Mutating a minibinder against a Streptomyces Ig domain protein

The target was a bacterial Ig domain-containing protein from Streptomyces.

Target sequence: MAAGAVSVALLSAGSAGAFAASPTLSPKPTMTHSATSKPASITVKAHPTTVKAGEKVRFTGHTMGIRTGASVVLQQEKNGAWHNLHVRAAVKKANAFSLTDRPTAKGTQHFRVSHGSTHSPTVNVTVQ

Starting minibinder: SSSSSSSTREAFAFYFDLFVDLLKERGITDFDPNDPEFIRAFKDFLRVFEDDLPPEFGAFLAS

In silico complex, binder last:
């Protein structure tokens, strides 16, 4: 069962010929300096979004332009500055990742996921 | 039952939205959530999370 969505993208040009030919090992057409590579991005959501202090929150999401196996890190905003929480995960197949943390500071806490200079939008978790 | 399906429904919606986001990033926007092929692809997406996937999905993945 090939993911039918992939097949649809394959057929949209009336043939996979264009993409099937892409692996013709043209790793370097003259325009390999391709400025058109998709910029890296990270999307994340928290579940649950309300917890008691010390309870687990799962941050799950997906990436673009970040390879499988690359490390993403959870960050938390404190006093207008972002801090690494030393919570990491490897990007899985399908560009997916999942991180967990146990926040203790009460109130609305701001989190994001980072890889190098690429950051997700802020995700809020209410800690009670 | 309907009470436990509320919590399961929230978890399902959470992962479904992530999957739809991924499809949109790939340029796929004309999918049918009732299509068996779509459902299989969604299950494959969920399986990527393995031990991070809430256990509520076990029955869904088995179906």
């Amino acid at each position: 069962m090939a993911a039918g969505a992939v097949s649809v993208a394959l057929l949209s040009a009336g043939s996979a010929g264009a993409f099937a030919a892409s692996p013709t090992l043209s790793p370097k057409p003259t325009m390999t300096h391709s400025a058109t590579s998709k910029p890296a991005s990270i999307t994340v959501k928290a579940h649950p979004t309300t917890v008691k202090a010390g309870e687990k929150v799962r941050f799950t999401g997906h990436t673009m332009g970040i390879r499988t196996g690359a490390s993403v890190v959870l960050q938390q905003e404190k006093n207008g500055a972002w801090h690494n929480l030393h919570v990491r995960a490897a990007v899985k197949k399908a560009n997916a990742f999942s991180l967990t943390d146990r926040p203790t500071a009460k109130g609305t806490q701001h989190f994001r996921v980072s890889h190098g200079s690429t950051h997700s939008p802020t995700v809020n978790v209410t800690v009670q | 039952s309907s009470s436990s399906s509320s919590s399961t429904r929230e978890a399902f919606a959470f992962y479904f939205d992530l999957f739809v986001d991924l499809l949109k990033e790939r340029g796929i926007t004309d999918f049918d959530p009732n299509d068996p092929e779509f459902i299989r692809a969604f299950k494959d997406f969920l399986r990527v999370f393995e031990d991070d996937l809430p256990p509520e999905f076990g029955a869904f993945l088995a179906s």

All structures and binding effects described here were computed, and none was measured.

The first candidate carried Leu18Val, in the binder's first helix. The starting design had no reliable placement on the target, so Leu18 had no assignable partners. With this mutation, predicted binding tightened. The binder now settled with Val18 against target Lys45, Thr60 and Gly61, suggesting that a shorter nonpolar side chain let the helix lie close to these strands. This candidate became the current lead.

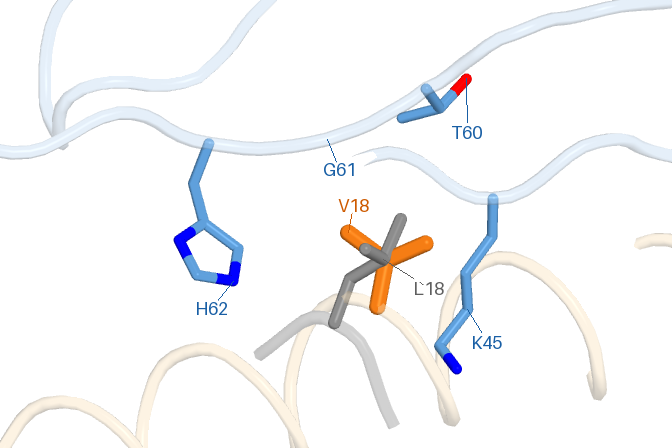
Leu18Val near target Lys45, Thr60, Gly61 and His62, with the old side chain gray, the new one orange and target residues blue. These views use one predicted model apiece and draw its polar contacts as dashes; the description keeps to bonds found in a majority of the models.

Ala41Val changed a residue in the second helix that had no consistent contact with the target. The variant was predicted to leave the binder much less able to bind. It could not be placed reliably, and the contacts did not explain why. Valine is less favorable in helices than alanine, which may have contributed. Ala41 stayed.

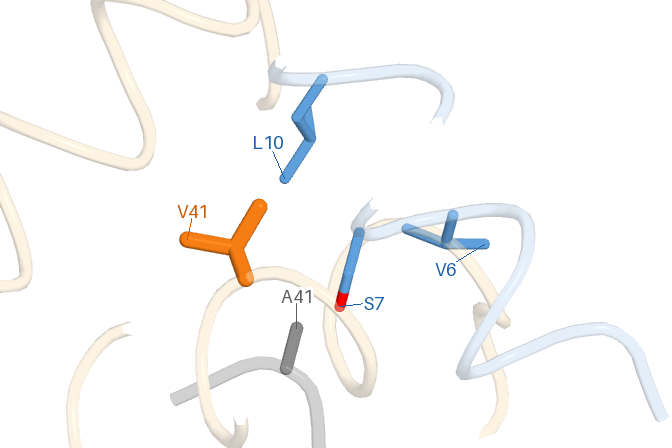
Ala41Val overlaid on the earlier pose, with target Val6, Ser7 and Leu10.

The next candidate paired Glu10Lys in the first helix with Val48Ile in the second. Glu10 grazed target His47, while Val48 rested against target Lys92 and Lys93. Modelled engagement of the target waned sharply. No dependable bound arrangement emerged, and the loss could not be assigned to either mutation. The current lead was unchanged.

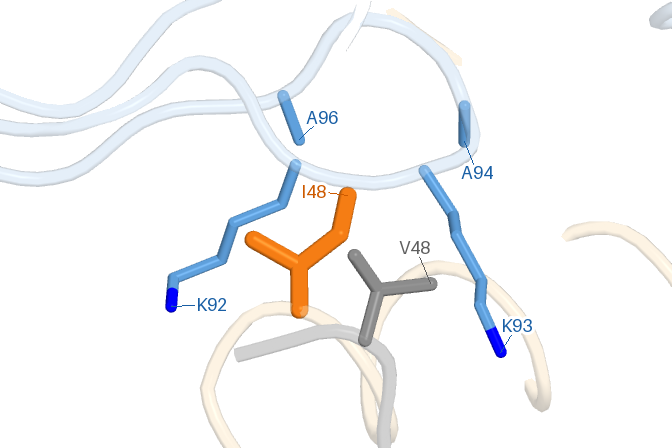
Val48Ile overlaid on the earlier pose, with target Lys92, Lys93, Ala94 and Ala96.

Val18Asn came with Glu37Ser. Val18 sat on target Lys45, Thr60 and Gly61, whereas Glu37, in the second helix, had no regular partner. Introducing the pair loosened predicted binding, and the binder's position became uncertain. Burying a polar amide in place of valine may have been costly, though Glu37Ser could also have been responsible. Neither was kept.

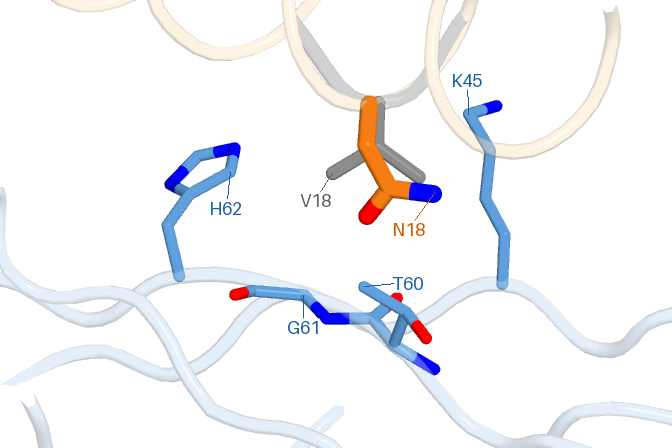
Val18Asn overlaid on the earlier pose, with target Lys45, Thr60, Gly61 and His62.

Tyr15Lys and Val18Tyr altered neighboring turns of the first helix. Tyr15 lay against target Arg58 and Thr60, next to the patch covered by Val18. This variant was expected to be far less able to bind, and it had no well-defined placement. Lysine may have been repelled by target Arg58, and tyrosine may have been too bulky at position 18, but the effects were not separated. Both mutations were dropped.

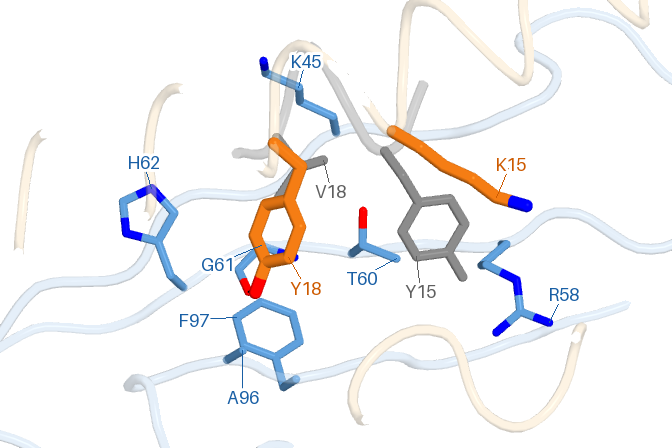
Val18Tyr and Tyr15Lys, with target residues including Lys45, Arg58, Thr60 and Gly61.

Glu37Lys reversed the charge of a second-helix residue with no lasting target contact. Computed engagement waned, and the binder no longer had a convincing position. The contacts offered no explanation, although added positive charge might be unwelcome near a site rich in lysine and arginine. The current lead kept Glu37.

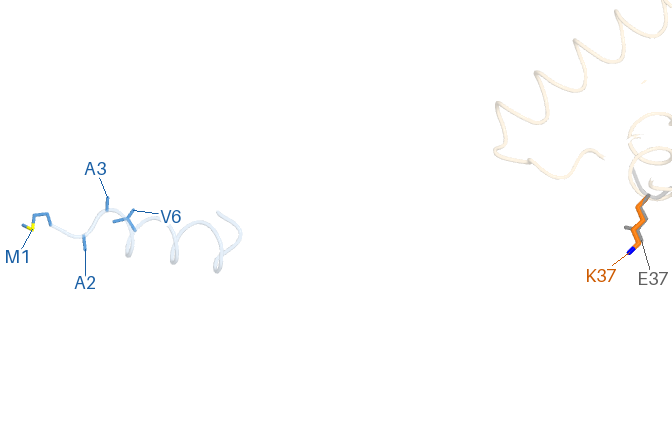
Glu37Lys, with target Met1, Ala2, Ala3 and Val6.

Ser4Phe was combined with Val48Ile. Ser4, in the binder's N-terminal loop, had no stable partner, and Val48 touched target Lys92 and Lys93. With both mutations, the prediction was for tighter binding. Ile48 met the same lysines, and Phe4 found no steady contact. The larger isoleucine may have covered the lysines' hydrocarbon stems better, but it had also been in a failed pair with Glu10Lys and could not be credited alone. Both mutations entered the current lead.

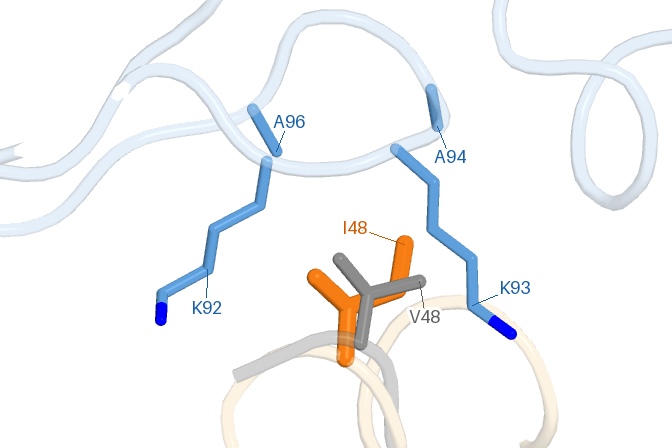
Val48Ile, with target Lys92, Lys93, Ala94 and Ala96.

Leu23Glu replaced a first-helix leucine that lightly brushed target Leu10. The binder was predicted to be much less able to bind. Glu23 held no target contact, and the binder shifted, separating its Phe14 from target Arg58 and its Asp21 from target Lys45. The hydrogen bond from binder Arg26 to target Asn95 also disappeared. Leucine probably supported the binder's own hydrophobic packing in a way a carboxylate could not, and it was retained.

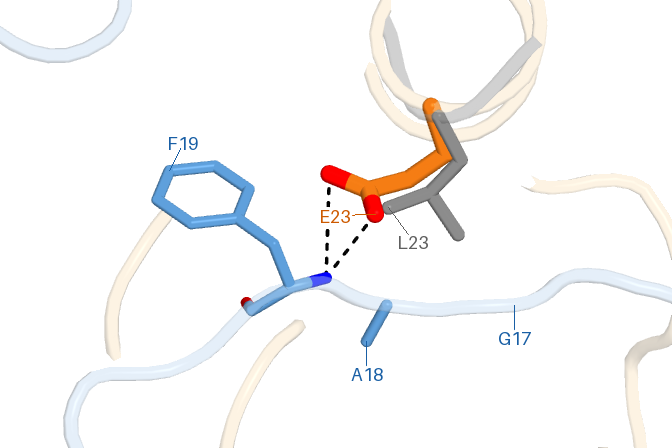
Leu23Glu, with the earlier binder overlaid on the new pose and target Gly17, Ala18 and Phe19.

Ala11Leu enlarged a first-helix residue that only just reached target His47. Predicted engagement intensified. Leu11 lay against both His47 and Arg58 of the target, although binder Phe14 lost its contact with that arginine. Leucine seemed long enough to fill the space between the histidine ring and the arginine side chain. This candidate became the current lead.

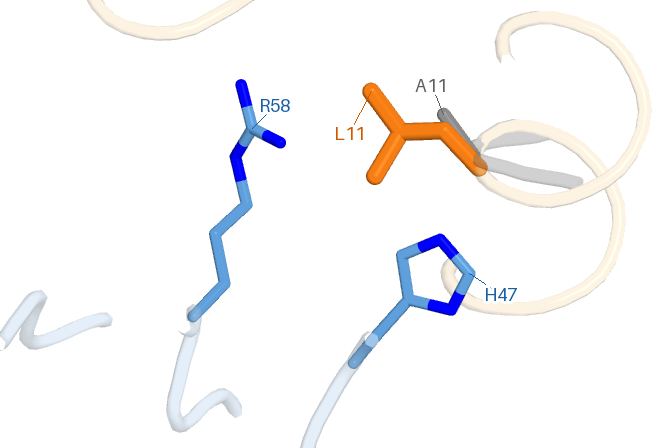
Ala11Leu, with target His47 and Arg58.

Leu11Phe then put an aromatic ring where leucine met target His47 and Arg58. This gave much looser binding in the model. Phe11 touched the same residues, and binder Tyr15 gained contact with target Arg58, so lost contacts did not account for the result. A rigid, flat ring may have fitted the space less well than a branched aliphatic chain. Leu11 stayed.

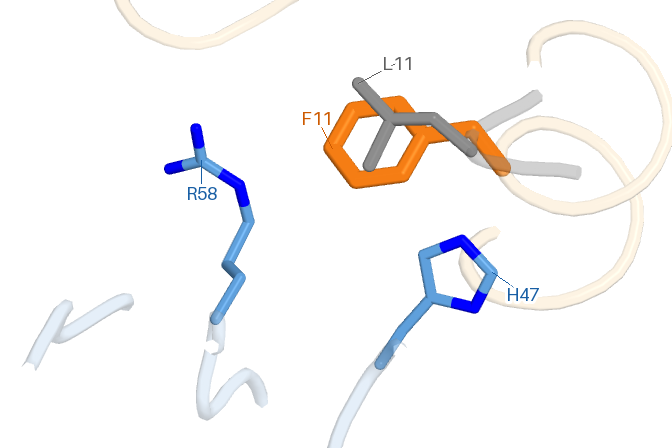
Leu11Phe, with target His47 and Arg58.

Glu10Arg was tried with Asp30Glu. Glu10 skimmed target His47, and Asp30, in the loop between the binder's helices, touched target Met1. The pair was expected to leave the binder far less able to bind, and no trustworthy complex formed. Arginine near the target's basic strands may have been unfavorable, but the longer loop side chain could also have mattered. Neither was carried forward.

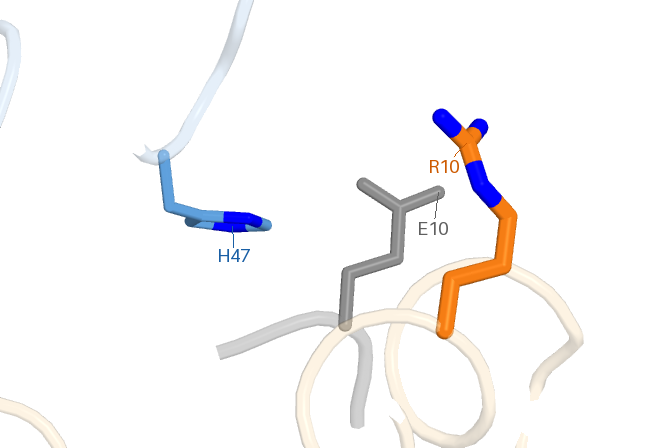
Glu10Arg, with target His47.

Another candidate combined Asp17Glu with Asp30Leu. Asp17, in the first helix, lay against target Lys45, and Asp30 against target Met1. Computed engagement fell steeply, leaving no reliable placement to inspect. Asp30 had now been replaced in two unsuccessful pairs, hinting that it helped shape the loop, although neither pair isolated it. Both aspartates remained.

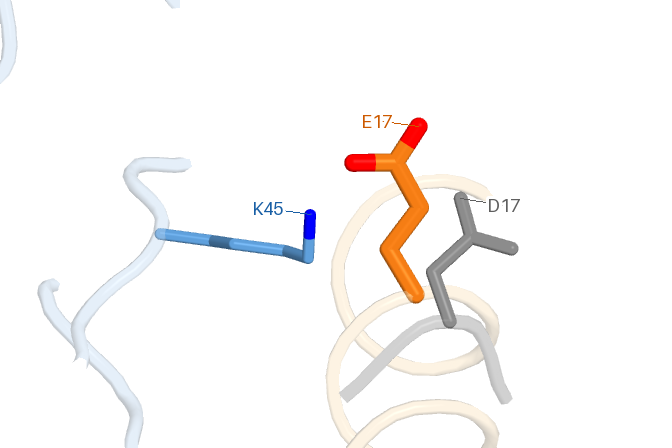
Asp17Glu overlaid on the earlier pose, with target Lys45.

Ser2His came with Glu25Ser. Ser2, in the N-terminal loop, had no regular partner, while Glu25, late in the first helix, leaned on target His62. Introducing them tightened predicted binding. His2 made no steady contact, Ser25 lightly touched target His62 and Met64, and binder Arg26 gained contact with target Ala94. The smaller serine may have let the helix end settle nearer the target loop, though a contribution from His2 was not excluded. Both joined the current lead.

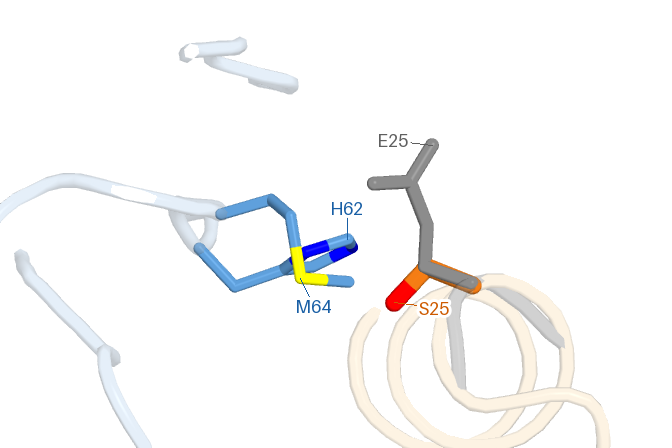
Glu25Ser, with the earlier binder overlaid on the new pose and target His62 and Met64.

Phe49Thr removed a second-helix ring that spanned target Thr60, Lys92, Ala96, Phe97 and Ser98. The variant was predicted to be less able to bind. Thr49 reached only Ala96 of that patch, and the binder moved, bringing its Phe45 onto target Ala96 and its Glu50 into a hydrogen bond with target Ser98. These gains apparently did not replace the ring's broad coverage. Phe49 was kept.

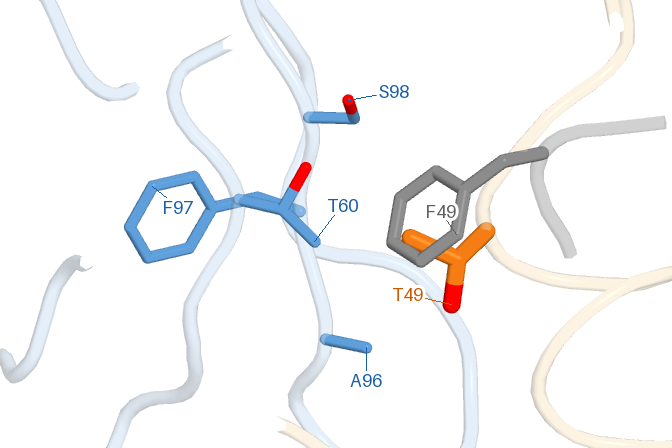
Phe49Thr, with the earlier binder overlaid on the new pose and target Thr60, Ala96, Phe97 and Ser98.

Glu10Lys returned, this time with Pro33Leu. Glu10 still grazed target His47, and Pro33, in the connecting loop, had no persistent contact. Modelled engagement was essentially unchanged. Lys10 brushed the same histidine, Leu33 found no partner, and binder Ile28 gained contact with target Leu10. A positive charge at position 10 was thus tolerated here, so charge alone seemed insufficient to explain the earlier losses. The current lead stood.

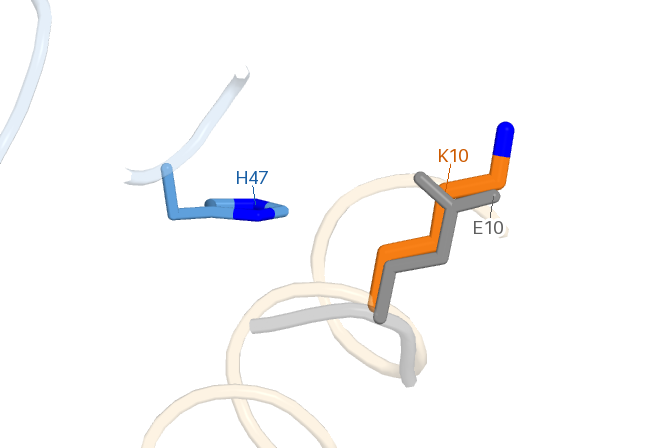
Glu10Lys, with target His47.

Ser6Pro changed a residue at the start of the first helix with no steady target contact. With proline there, predicted binding held about level. Pro6 also lacked a partner, but the binder shifted so that its Ile28 met target Leu10 and its Arg26 no longer rested on target Ala94. Proline is often accommodated in a helix's first turn, which may explain the tolerance. It was not adopted.

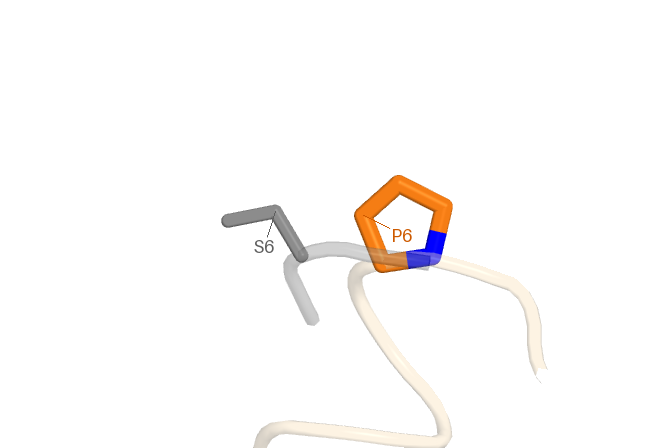
Ser6Pro, with no target residue near enough to be drawn.

Asp35Gly, in the connecting loop, was paired with Ala41Ser. Asp35 had no consistent partner, and Ala41 by now lightly touched target Ser7 and Leu10. The binder was expected to remain about as able to bind. Neither new residue held a target contact, suggesting that alanine's light touch contributed little. The current lead was retained.

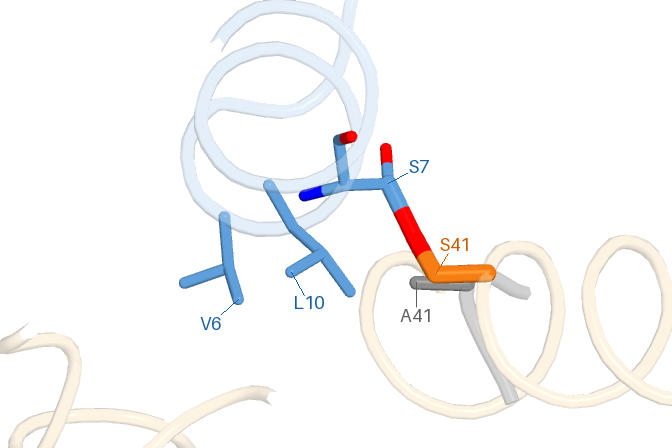
Ala41Ser, with target Val6, Ser7 and Leu10.

Val18His was combined with Arg40His. Val18 rested on target Lys45 and Thr60, while Arg40, in the second helix, had no stable contact. Predicted engagement waned sharply. His18 lay against target Thr60 and Gly61, hydrogen bonding to the threonine and to the glycine backbone, and His40 found no partner. Binder Ala41 gained contact with target Ser7, and the backbone of binder Ile48 hydrogen bonded to target Lys92, but binder Phe49 lost target Thr60. The new bonds may not have repaid the cost of a larger, polar residue at position 18, though Arg40His also removed a charge and a good helix former. Neither was kept.

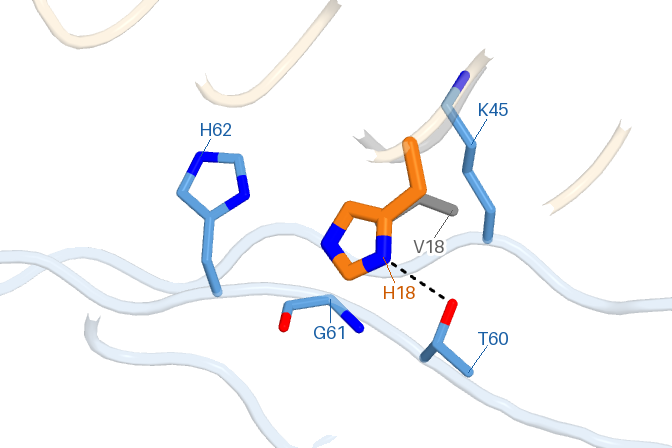
Val18His, with target Lys45, Thr60, Gly61 and His62.

The best design overall carried Ser2His, Ser4Phe, Ala11Leu, Leu18Val, Glu25Ser and Val48Ile. It was predicted to bind far better than the start, and its interface was modelled with confidence.

Final sequence: SHSFSSSTRELFAFYFDVFVDLLKSRGITDFDPNDPEFIRAFKDFLRIFEDDLPPEFGAFLAS

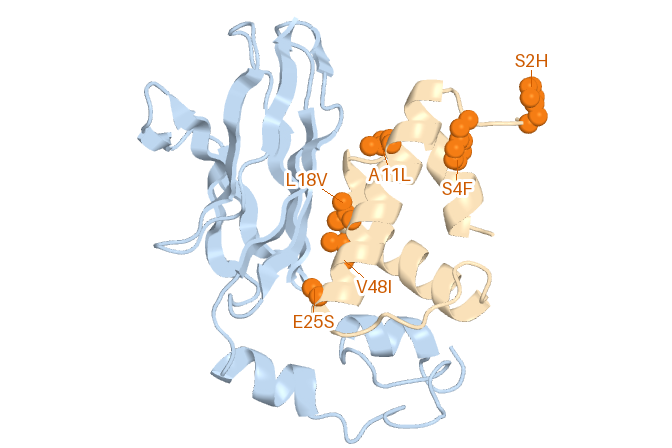
The whole final complex, with the target pale blue, the binder pale orange and side chains that differ from the start as orange spheres.

The predictions favored a first helix that laid closely sized nonpolar side chains across the target's strands. The clearest cases were valine at binder position 18, against target Lys45 and Thr60, and leucine at 11, against target His47 and Arg58. Binder Phe14, Tyr15 and Leu22 extended this face over target Lys45 to His47, Thr60 and His62. On the second helix, the predictions favored a broad aromatic ring at 49, covering target Thr60, Lys92 and Ala96 to Ser98. Isoleucine at 48, beside target Lys92 and Lys93, and a small serine at 25 were favored only as members of pairs.

Polar contacts in the final model complemented the basic site. Binder Asp21 formed a salt bridge with target Lys45, and binder Asp52 did so with target Lys56 and Arg58. Binder Arg26 hydrogen bonded to target Asn95 and the Ala94 backbone, and joined binder Ile28 against target Ala13. These binder residues were never varied, so their value was inferred from the structure.

The predictions argued against phenylalanine at binder position 11, a small polar residue at 49, glutamate at 23, lysine at 37 and valine at 41, even though the last three positions had little direct contact with the target. Larger or polar residues at 18 and replacements of Asp30 also fared poorly, though these were introduced only alongside other mutations. Overall, the predictions favored a snug nonpolar fit bordered by acidic residues, and extra hydrogen bonds did not by themselves mark a better design.